The target was a bacterial antibiotic biosynthesis monooxygenase.

Target sequence: MILRAWTGRIRTADEAEYAAYIEATGGREYLATPGCLGWQMIFRDLGDGTSEVSTLSWWTGMDAIHGFAGPEPERAVYYPEDDRFLLDRPPQVRHHRVVAGALPTGG

Starting nanobody (VHH), numbered sequentially rather than by an antibody scheme: EVQLVESGGRLVRTGGSLRLSCAASGSTSDIGGAGWFRQAPGKEREVVALIRFLRKIIWHADFVKGRFTISRDNAKNTVYLQMNSLKPEDTAVYYCAANLYGVPQEYWGQGTQVTVSS

A model of the two together, with the target as the first chain:
Amino acid sequence: MILRAWTGRIRTADEAEYAAYIEATGGREYLATPGCLGWQMIFRDLGDGTSEVSTLSWWTGMDAIHGFAGPEPERAVYYPEDDRFLLDRPPQVRHHRVVAGALPTGG
Amino acid sequence: EVQLVESGGRLVRTGGSLRLSCAASGSTSDIGGAGWFRQAPGKEREVVALIRFLRKIIWHADFVKGRFTISRDNAKNTVYLQMNSLKPEDTAVYYCAANLYGVPQEYWGQGTQVTVSS
Repeated sequence: MILRAWTGRIRTADEAEYAAYIEATGGREYLATPGCLGWQMIFRDLGDGTSEVSTLSWWTGMDAIHGFAGPEPERAVYYPEDDRFLLDRPPQVRHHRVVAGALPTGG
Repeated sequence: EVQLVESGGRLVRTGGSLRLSCAASGSTSDIGGAGWFRQAPGKEREVVALIRFLRKIIWHADFVKGRFTISRDNAKNTVYLQMNSLKPEDTAVYYCAANLYGVPQEYWGQGTQVTVSS
């Protein structure tokens, strides 16, 4: 099982609108890809009017991630309105081998 | 609800070609992506090829690259796998899977047998 993690930065005031935008775009595209096990979006208020945002997605393997990200899986996948929200966006995404853990039930 | 039916699996000789079909029925408008998988006896199921419908992203596993091609006919709600230059190692049951947008829901067909003889 692989965790794909993307991190960017947005204005804190935009958190709700950006979350809705990502649910309608990347969130739907994750779930439409065979081998995607789930995803989450998380925010961290940085205290300066900006927030760190991450999308976390779980996959059966790297082969499945190629169905989402194409032949260069370390490159981020961006959507048309991303420029309205992102204050910075690293070009690369990190993949992690999941080796242990448990997730909360129902939640 | 979505139902998937694979067809086209048969016995072929090494070096031969075969086209598999995966026909979808039911609530097909909510399908966002599909793929072909295979499983040989005593082995784990493995990804062969993936296609996402809206972004038209196509991916093939390295062991079939240049030999197999996934495609879709939207009008027929059908996904294909064109298999060329077949090898005995390609012998397996081939499964089609399809995923919905918006929920973690994945549907599977019953599979079609492909057998490649020397």

All structures and binding effects described here were estimated computationally and would have to be confirmed by experiment.

The first variant, Tyr101Val in CDR3 of the nanobody, was predicted to bind worse than the starting design. The mutation exchanged a large aromatic ring and its hydroxyl for a short, branched side chain. Neither sequence could be placed reliably on the target, so the loss could not be traced to a particular contact, and Tyr101 was kept.

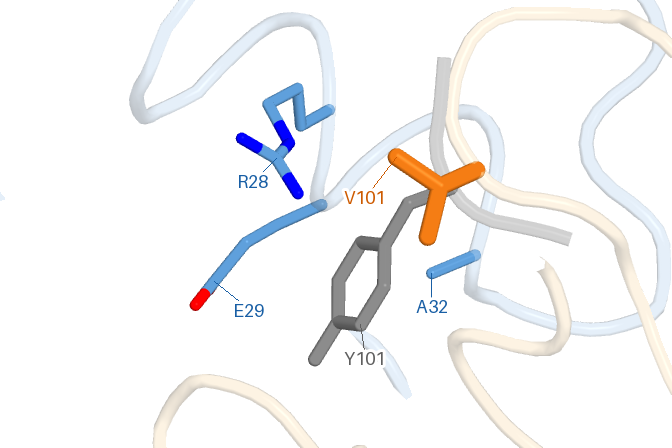
Tyr101Val is shown with target Arg28, Glu29 and Ala32, with the old side chain in gray, the new one in orange and the target's residues in blue. Dashes in these pictures mark polar contacts in a single prediction; some don't hold up in repeat predictions, and the text doesn't count them.

Glu106Ala, further along CDR3, gave a predicted loss and was set aside. Alanine removed a negative charge and the side chain's capacity for hydrogen bonding. With the binding mode uncertain both before and after the mutation, it was unclear whether either property mattered.

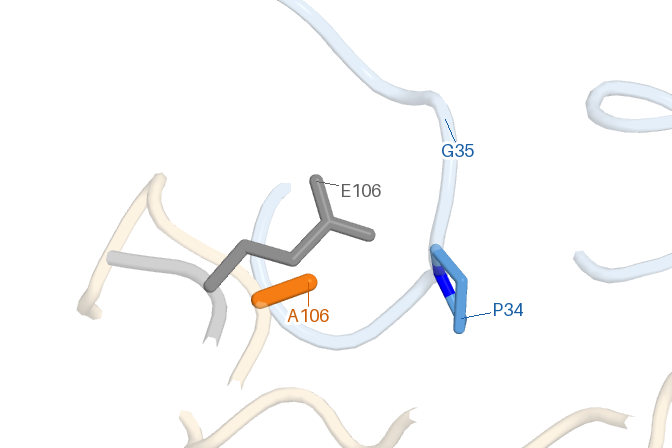
Glu106Ala is shown beside target Pro34 and Gly35.

With Leu50Lys in CDR2, predicted binding was weaker, and the starting design remained the parent sequence. A hydrophobic side chain had given way to a long, positively charged one. This suggested that charge was unwelcome at the position, although no dependable model of the complex was available to support that reading.

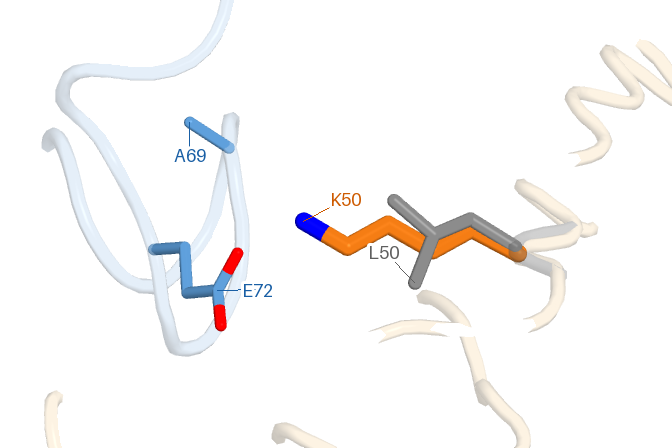
Leu50Lys is shown with target Ala69 and Glu72, with the old binder superimposed on the variant's pose.

The predicted effect of Val103Arg, in CDR3, was negative. Arginine brought length and positive charge to a position that had held a compact nonpolar residue. The nanobody's placement was again too uncertain to supply a structural explanation, and valine was retained.

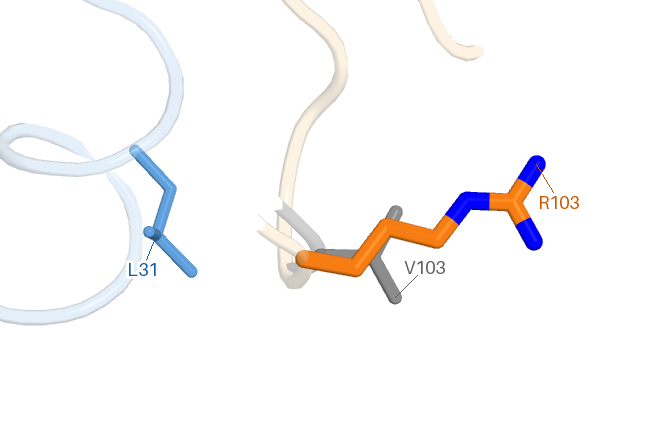
Val103Arg is shown next to target Leu31.

Leu50Ile, in CDR2, was predicted to be advantageous and became part of the parent sequence. Whereas the starting design had no well-defined binding mode, this variant could be positioned on the target, with binder Ile50 resting against Gly67 in a target helix. Glycine leaves the helix backbone exposed, offering a surface that a nonpolar side chain can approach closely. Because leucine and isoleucine are equal in size and differ in where they branch, the gain probably reflected shape.

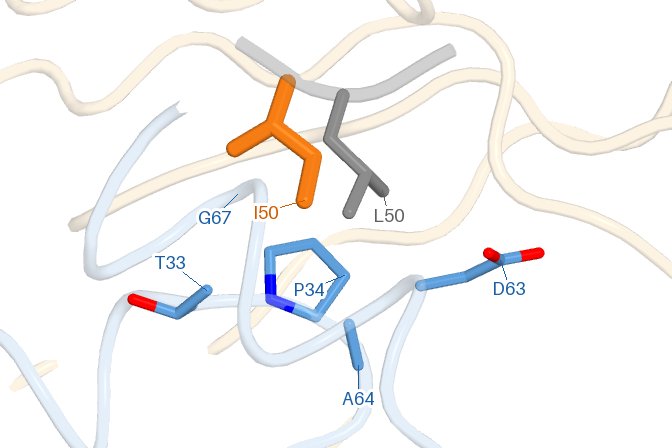
Leu50Ile is shown among target Thr33, Pro34, Asp63, Ala64 and Gly67.

Gly102Ser, in CDR3, produced a large predicted gain and was carried forward. The glycine had only grazed target Leu31, and the serine made similarly faint contact with target Arg28 and Leu31, so direct interactions did not account for the size of the effect. Serine has less backbone freedom than glycine and may have steadied the loop in a useful conformation, but this remained a conjecture.

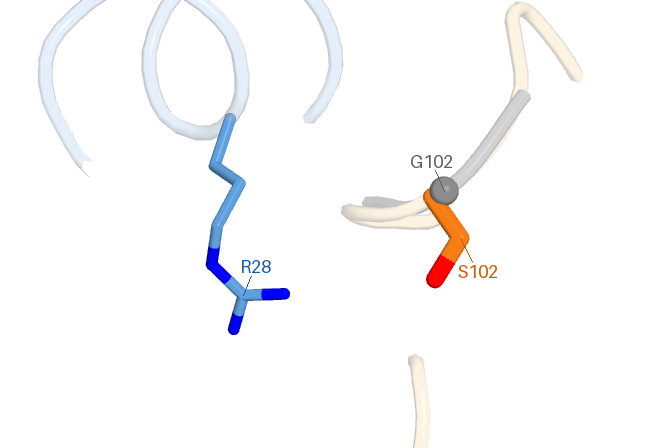
Gly102Ser is shown with target Arg28.

The CDR2 variant Ile50Gln was predicted to bind far worse than the parent sequence, which kept its isoleucine. In the parent, Ile50 lay against target Ala64 and Gly67. Glutamine still met Gly67 but touched target Pro34 in place of Ala64, and a main-chain hydrogen bond between binder Gly33 and target Ala32 disappeared. An amide is costly to bury without hydrogen-bonding partners, and it probably suited this patch of small nonpolar residues poorly. Together with the lysine and leucine results, this pointed to a preference for a hydrophobic residue of a particular shape.

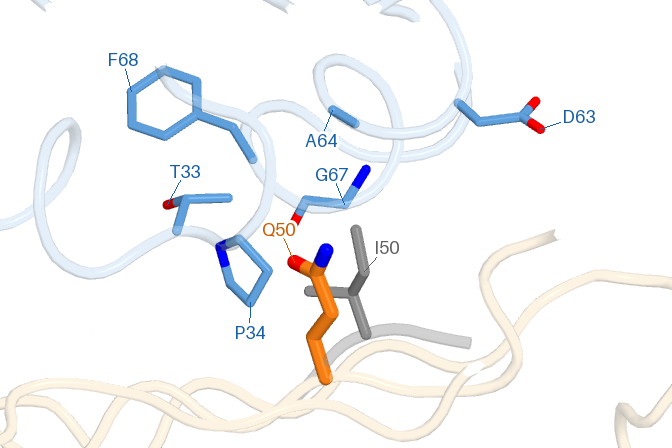
Ile50Gln is shown with target Thr33, Pro34, Asp63, Ala64, Gly67 and Phe68.

Asn99Thr, near the start of CDR3, was predicted to be severely damaging and was not adopted. The asparagine had formed hydrogen bonds to the backbone of target Leu31 and Thr33 while fitting against target Ala32, Thr33 and Pro34. Threonine bonded to the backbone of Ala32 instead and no longer packed against Thr33. The main-chain bond from binder Gly33 to target Ala32 was also lost. The shorter, branched threonine apparently could not reproduce the reach and geometry of the amide, so polarity alone seemed insufficient here.

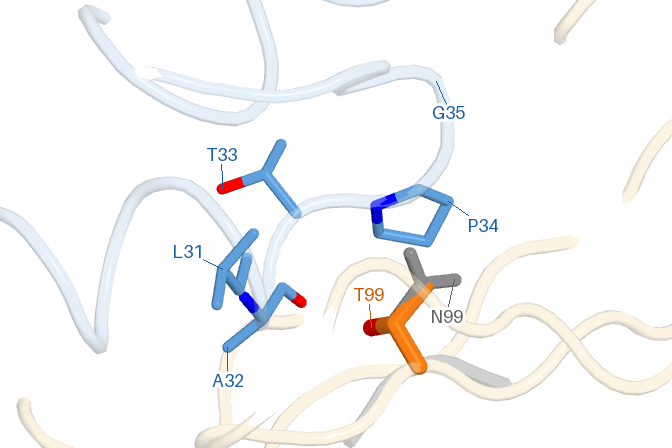
Asn99Thr is shown along the target segment from Leu31 to Gly35.

Predicted binding was stronger with Pro104Leu, in CDR3, and the mutation entered the parent sequence. Proline had contacted only target Leu31, whereas leucine kept that contact and extended to Leu37 and Gly38 in a target strand. The gain came despite the loss of the hydrogen bond between binder Asn99 and the backbone of target Thr33. It could have arisen from the longer reach, from releasing proline's constraint on the loop backbone, or from both.

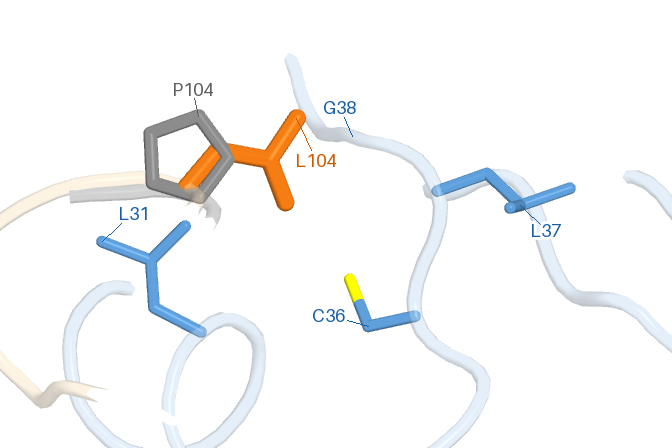
Pro104Leu is shown with target Leu31, Cys36, Leu37 and Gly38.

Arg52His, in CDR2, had a positive predicted effect and was likewise retained. The arginine had formed a salt bridge with target Glu29, leaned on target Thr33 and Phe68, and hydrogen-bonded to the backbone of target Gly67 and Phe68. The more compact histidine packed against Glu29 and Thr33, with hydrogen bonds to Thr33 and to the backbone of Glu29.

Neighbouring binder residues adjusted as well. Arg55 took up a salt bridge with target Glu29 and left target Tyr79, while Ile50 gained contact with target Pro34 and Leu54 with target Arg28. The acidic side chain thus kept a positively charged partner, and the benefit may have come from a closer fit of CDR2 as a whole.

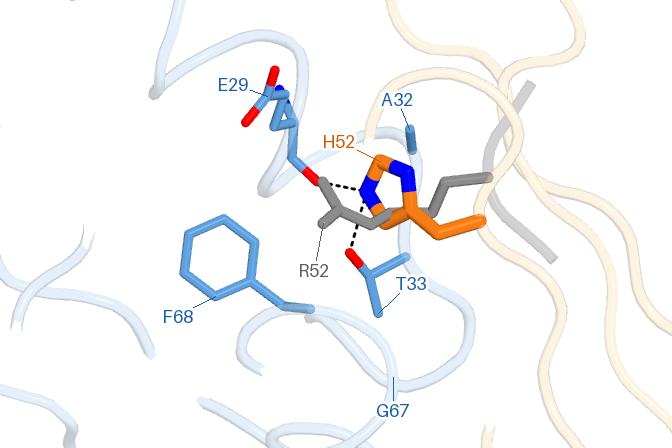
Arg52His is shown with target Glu29, Ala32, Thr33, Gly67 and Phe68.

Trp59His, at the far end of CDR2, was predicted to be tolerated but offered no advantage, so tryptophan stayed. Both side chains hydrogen-bonded to target Asp63 and lay against Asp63 and His66 of the same helix, while only the larger indole reached target Pro71. A smaller ring able to donate a hydrogen bond therefore seemed adequate, and the proline contact appeared dispensable.

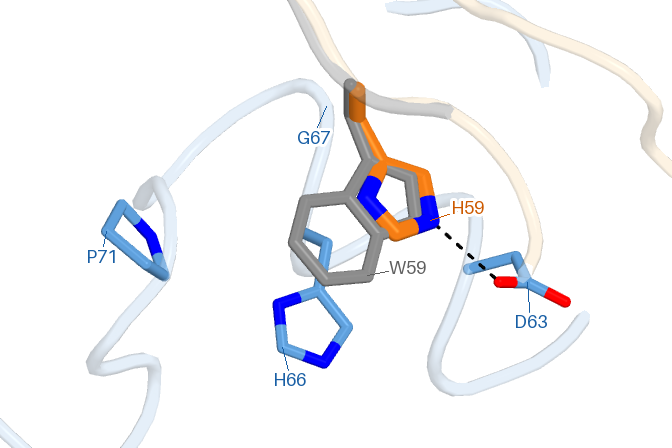
Trp59His is shown with target Asp63, His66, Gly67 and Pro71.

Leu104Asn, in CDR3, left predicted binding essentially unchanged and was not carried forward. Asparagine preserved the contact with target Leu31 but traded leucine's packing against target Leu37 and Gly38 for a hydrogen bond to the Leu37 backbone. Elsewhere, binder Leu54 came into contact with target Ala32. Since a polar residue served as well as a nonpolar one, leucine's advantage over proline was unlikely to rest on hydrophobicity alone. Both leucine and asparagine reached the target strand, and both lacked proline's restrictive ring.

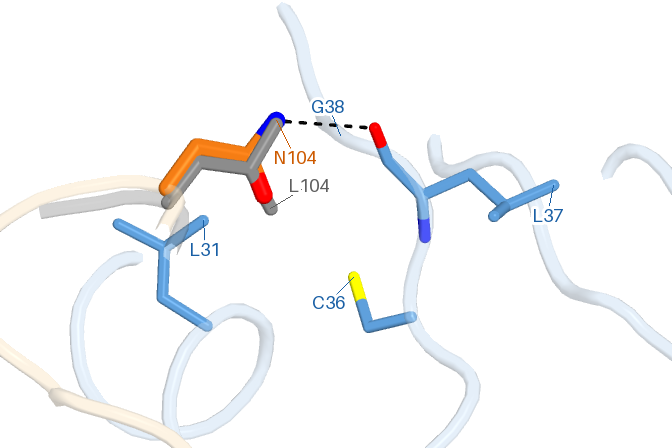
Leu104Asn is shown beside target Leu31, Cys36, Leu37 and Gly38.

For Glu106Thr, also in CDR3, the predicted effect was neutral, and the parent sequence was kept. Glutamate had hydrogen-bonded to the backbone of target Gly35, whereas threonine made no persistent contact with the target. Binder Ile50 also lost its contact with target Pro34. Neither interaction appeared essential in this background. The earlier loss with alanine had occurred in a different parent sequence with an unresolved binding mode, so it did not establish a need for the negative charge.

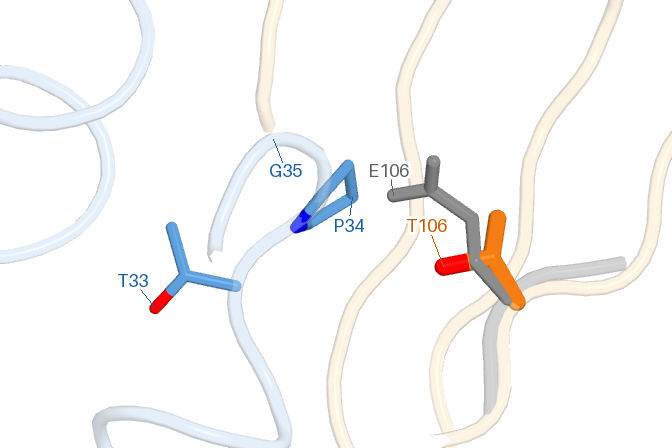
Glu106Thr is shown with target Thr33, Pro34 and Gly35.

Gly32Lys, in CDR1, caused a large predicted loss and was discarded. The glycine had only brushed target Ala32, yet with lysine in its place the complex could no longer be modelled with confidence. There may have been too little room for a long, charged side chain, or the loop may have relied on a backbone conformation that favors glycine.

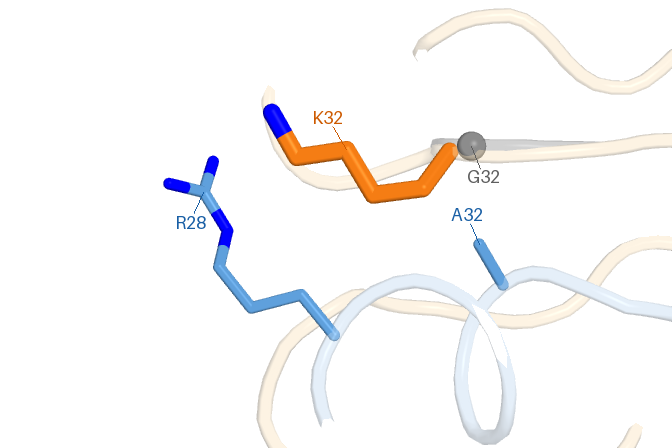
Gly32Lys is shown with target Arg28 and Ala32.

The CDR3 variant Leu100Tyr was predicted to bind about as well as the parent sequence, which retained leucine. Either side chain made only marginal contact with target Leu31 and Ala32, consistent with a peripheral position where an aromatic ring found little to engage. The contact between binder Ile50 and target Pro34 was again lost without an evident penalty.

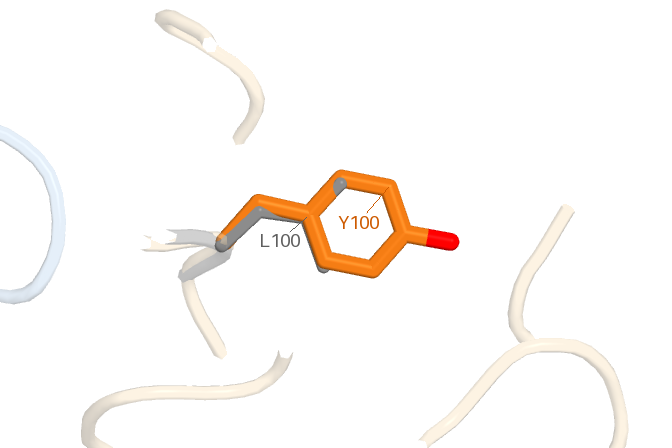
Leu100Tyr is shown alone, as no target residue lies close enough to be drawn.

With Gly33Arg, in CDR1, predicted binding was much weaker, and glycine was kept. In the parent sequence, the backbone of binder Gly33 hydrogen-bonded directly to that of target Ala32, whereas the arginine variant had no reliable placement on the target. Such a bond requires the two main chains to approach closely, which a bulky side chain would plausibly prevent.

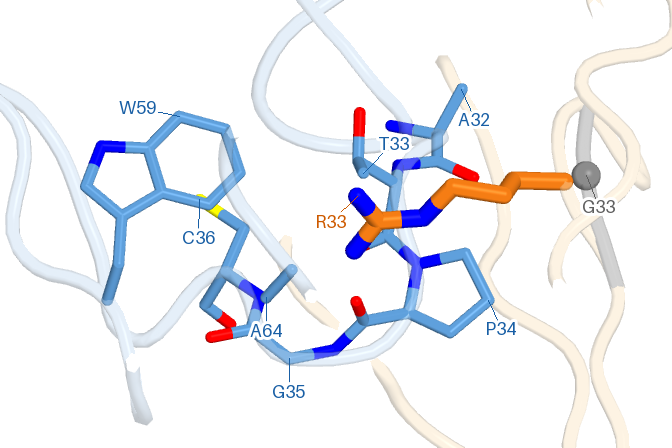
Gly33Arg is shown with the variant superimposed on the earlier design's pose, near target residues Ala32 to Cys36, Trp59 and Ala64.

The highest-ranked design overall was Leu50Ile/Arg52His/Gly102Ser/Pro104Leu. It was predicted to bind far better than the starting nanobody, and its interface was modelled with confidence.

Final sequence: EVQLVESGGRLVRTGGSLRLSCAASGSTSDIGGAGWFRQAPGKEREVVAIIHFLRKIIWHADFVKGRFTISRDNAKNTVYLQMNSLKPEDTAVYYCAANLYSVLQEYWGQGTQVTVSS

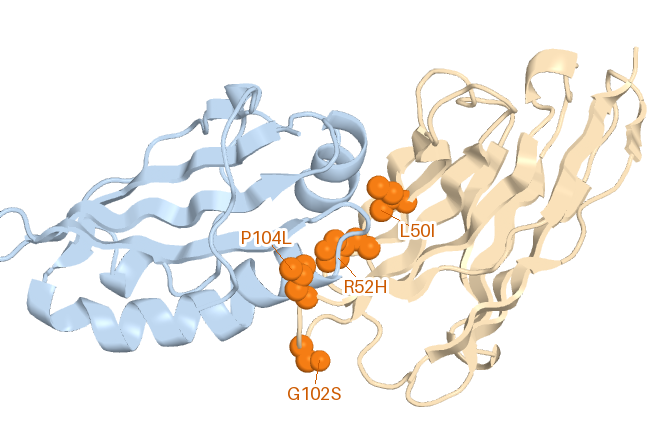
The whole final complex is shown with the target in pale blue, the binder in pale orange and the side chains that differ from the start as orange spheres.

Taken together, the predictions favored a binder that fitted closely against the target segment from Arg28 to Gly35 while also covering the helix around target Asp63 to Phe68. Recognition of the target backbone appeared central, with binder Gly33 pairing with target Ala32 and the amide of binder Asn99 bonding to target Leu31 and Thr33. In CDR2, the preferred residues were a branched, nonpolar isoleucine at position 50, against target Pro34, Ala64 and Gly67, and a compact, hydrogen-bonding histidine at position 52, with binder Arg55 supplying the charge partner for target Glu29.

In CDR3, serine was strongly favored over glycine at position 102, for reasons the contacts did not reveal, and position 104 did best with a side chain that reached target Leu37, whether leucine or asparagine. Binder position 59 accepted tryptophan or histidine as a partner for target Asp63, and positions 100 and 106 tolerated tyrosine and threonine, respectively. The predictions argued against long, charged residues in place of the CDR1 glycines at 32 and 33, lysine or glutamine at 50, and threonine at 99. Tyr101Val, Val103Arg and Glu106Ala were also disfavored, although they were assessed only in the starting design, whose binding mode was uncertain.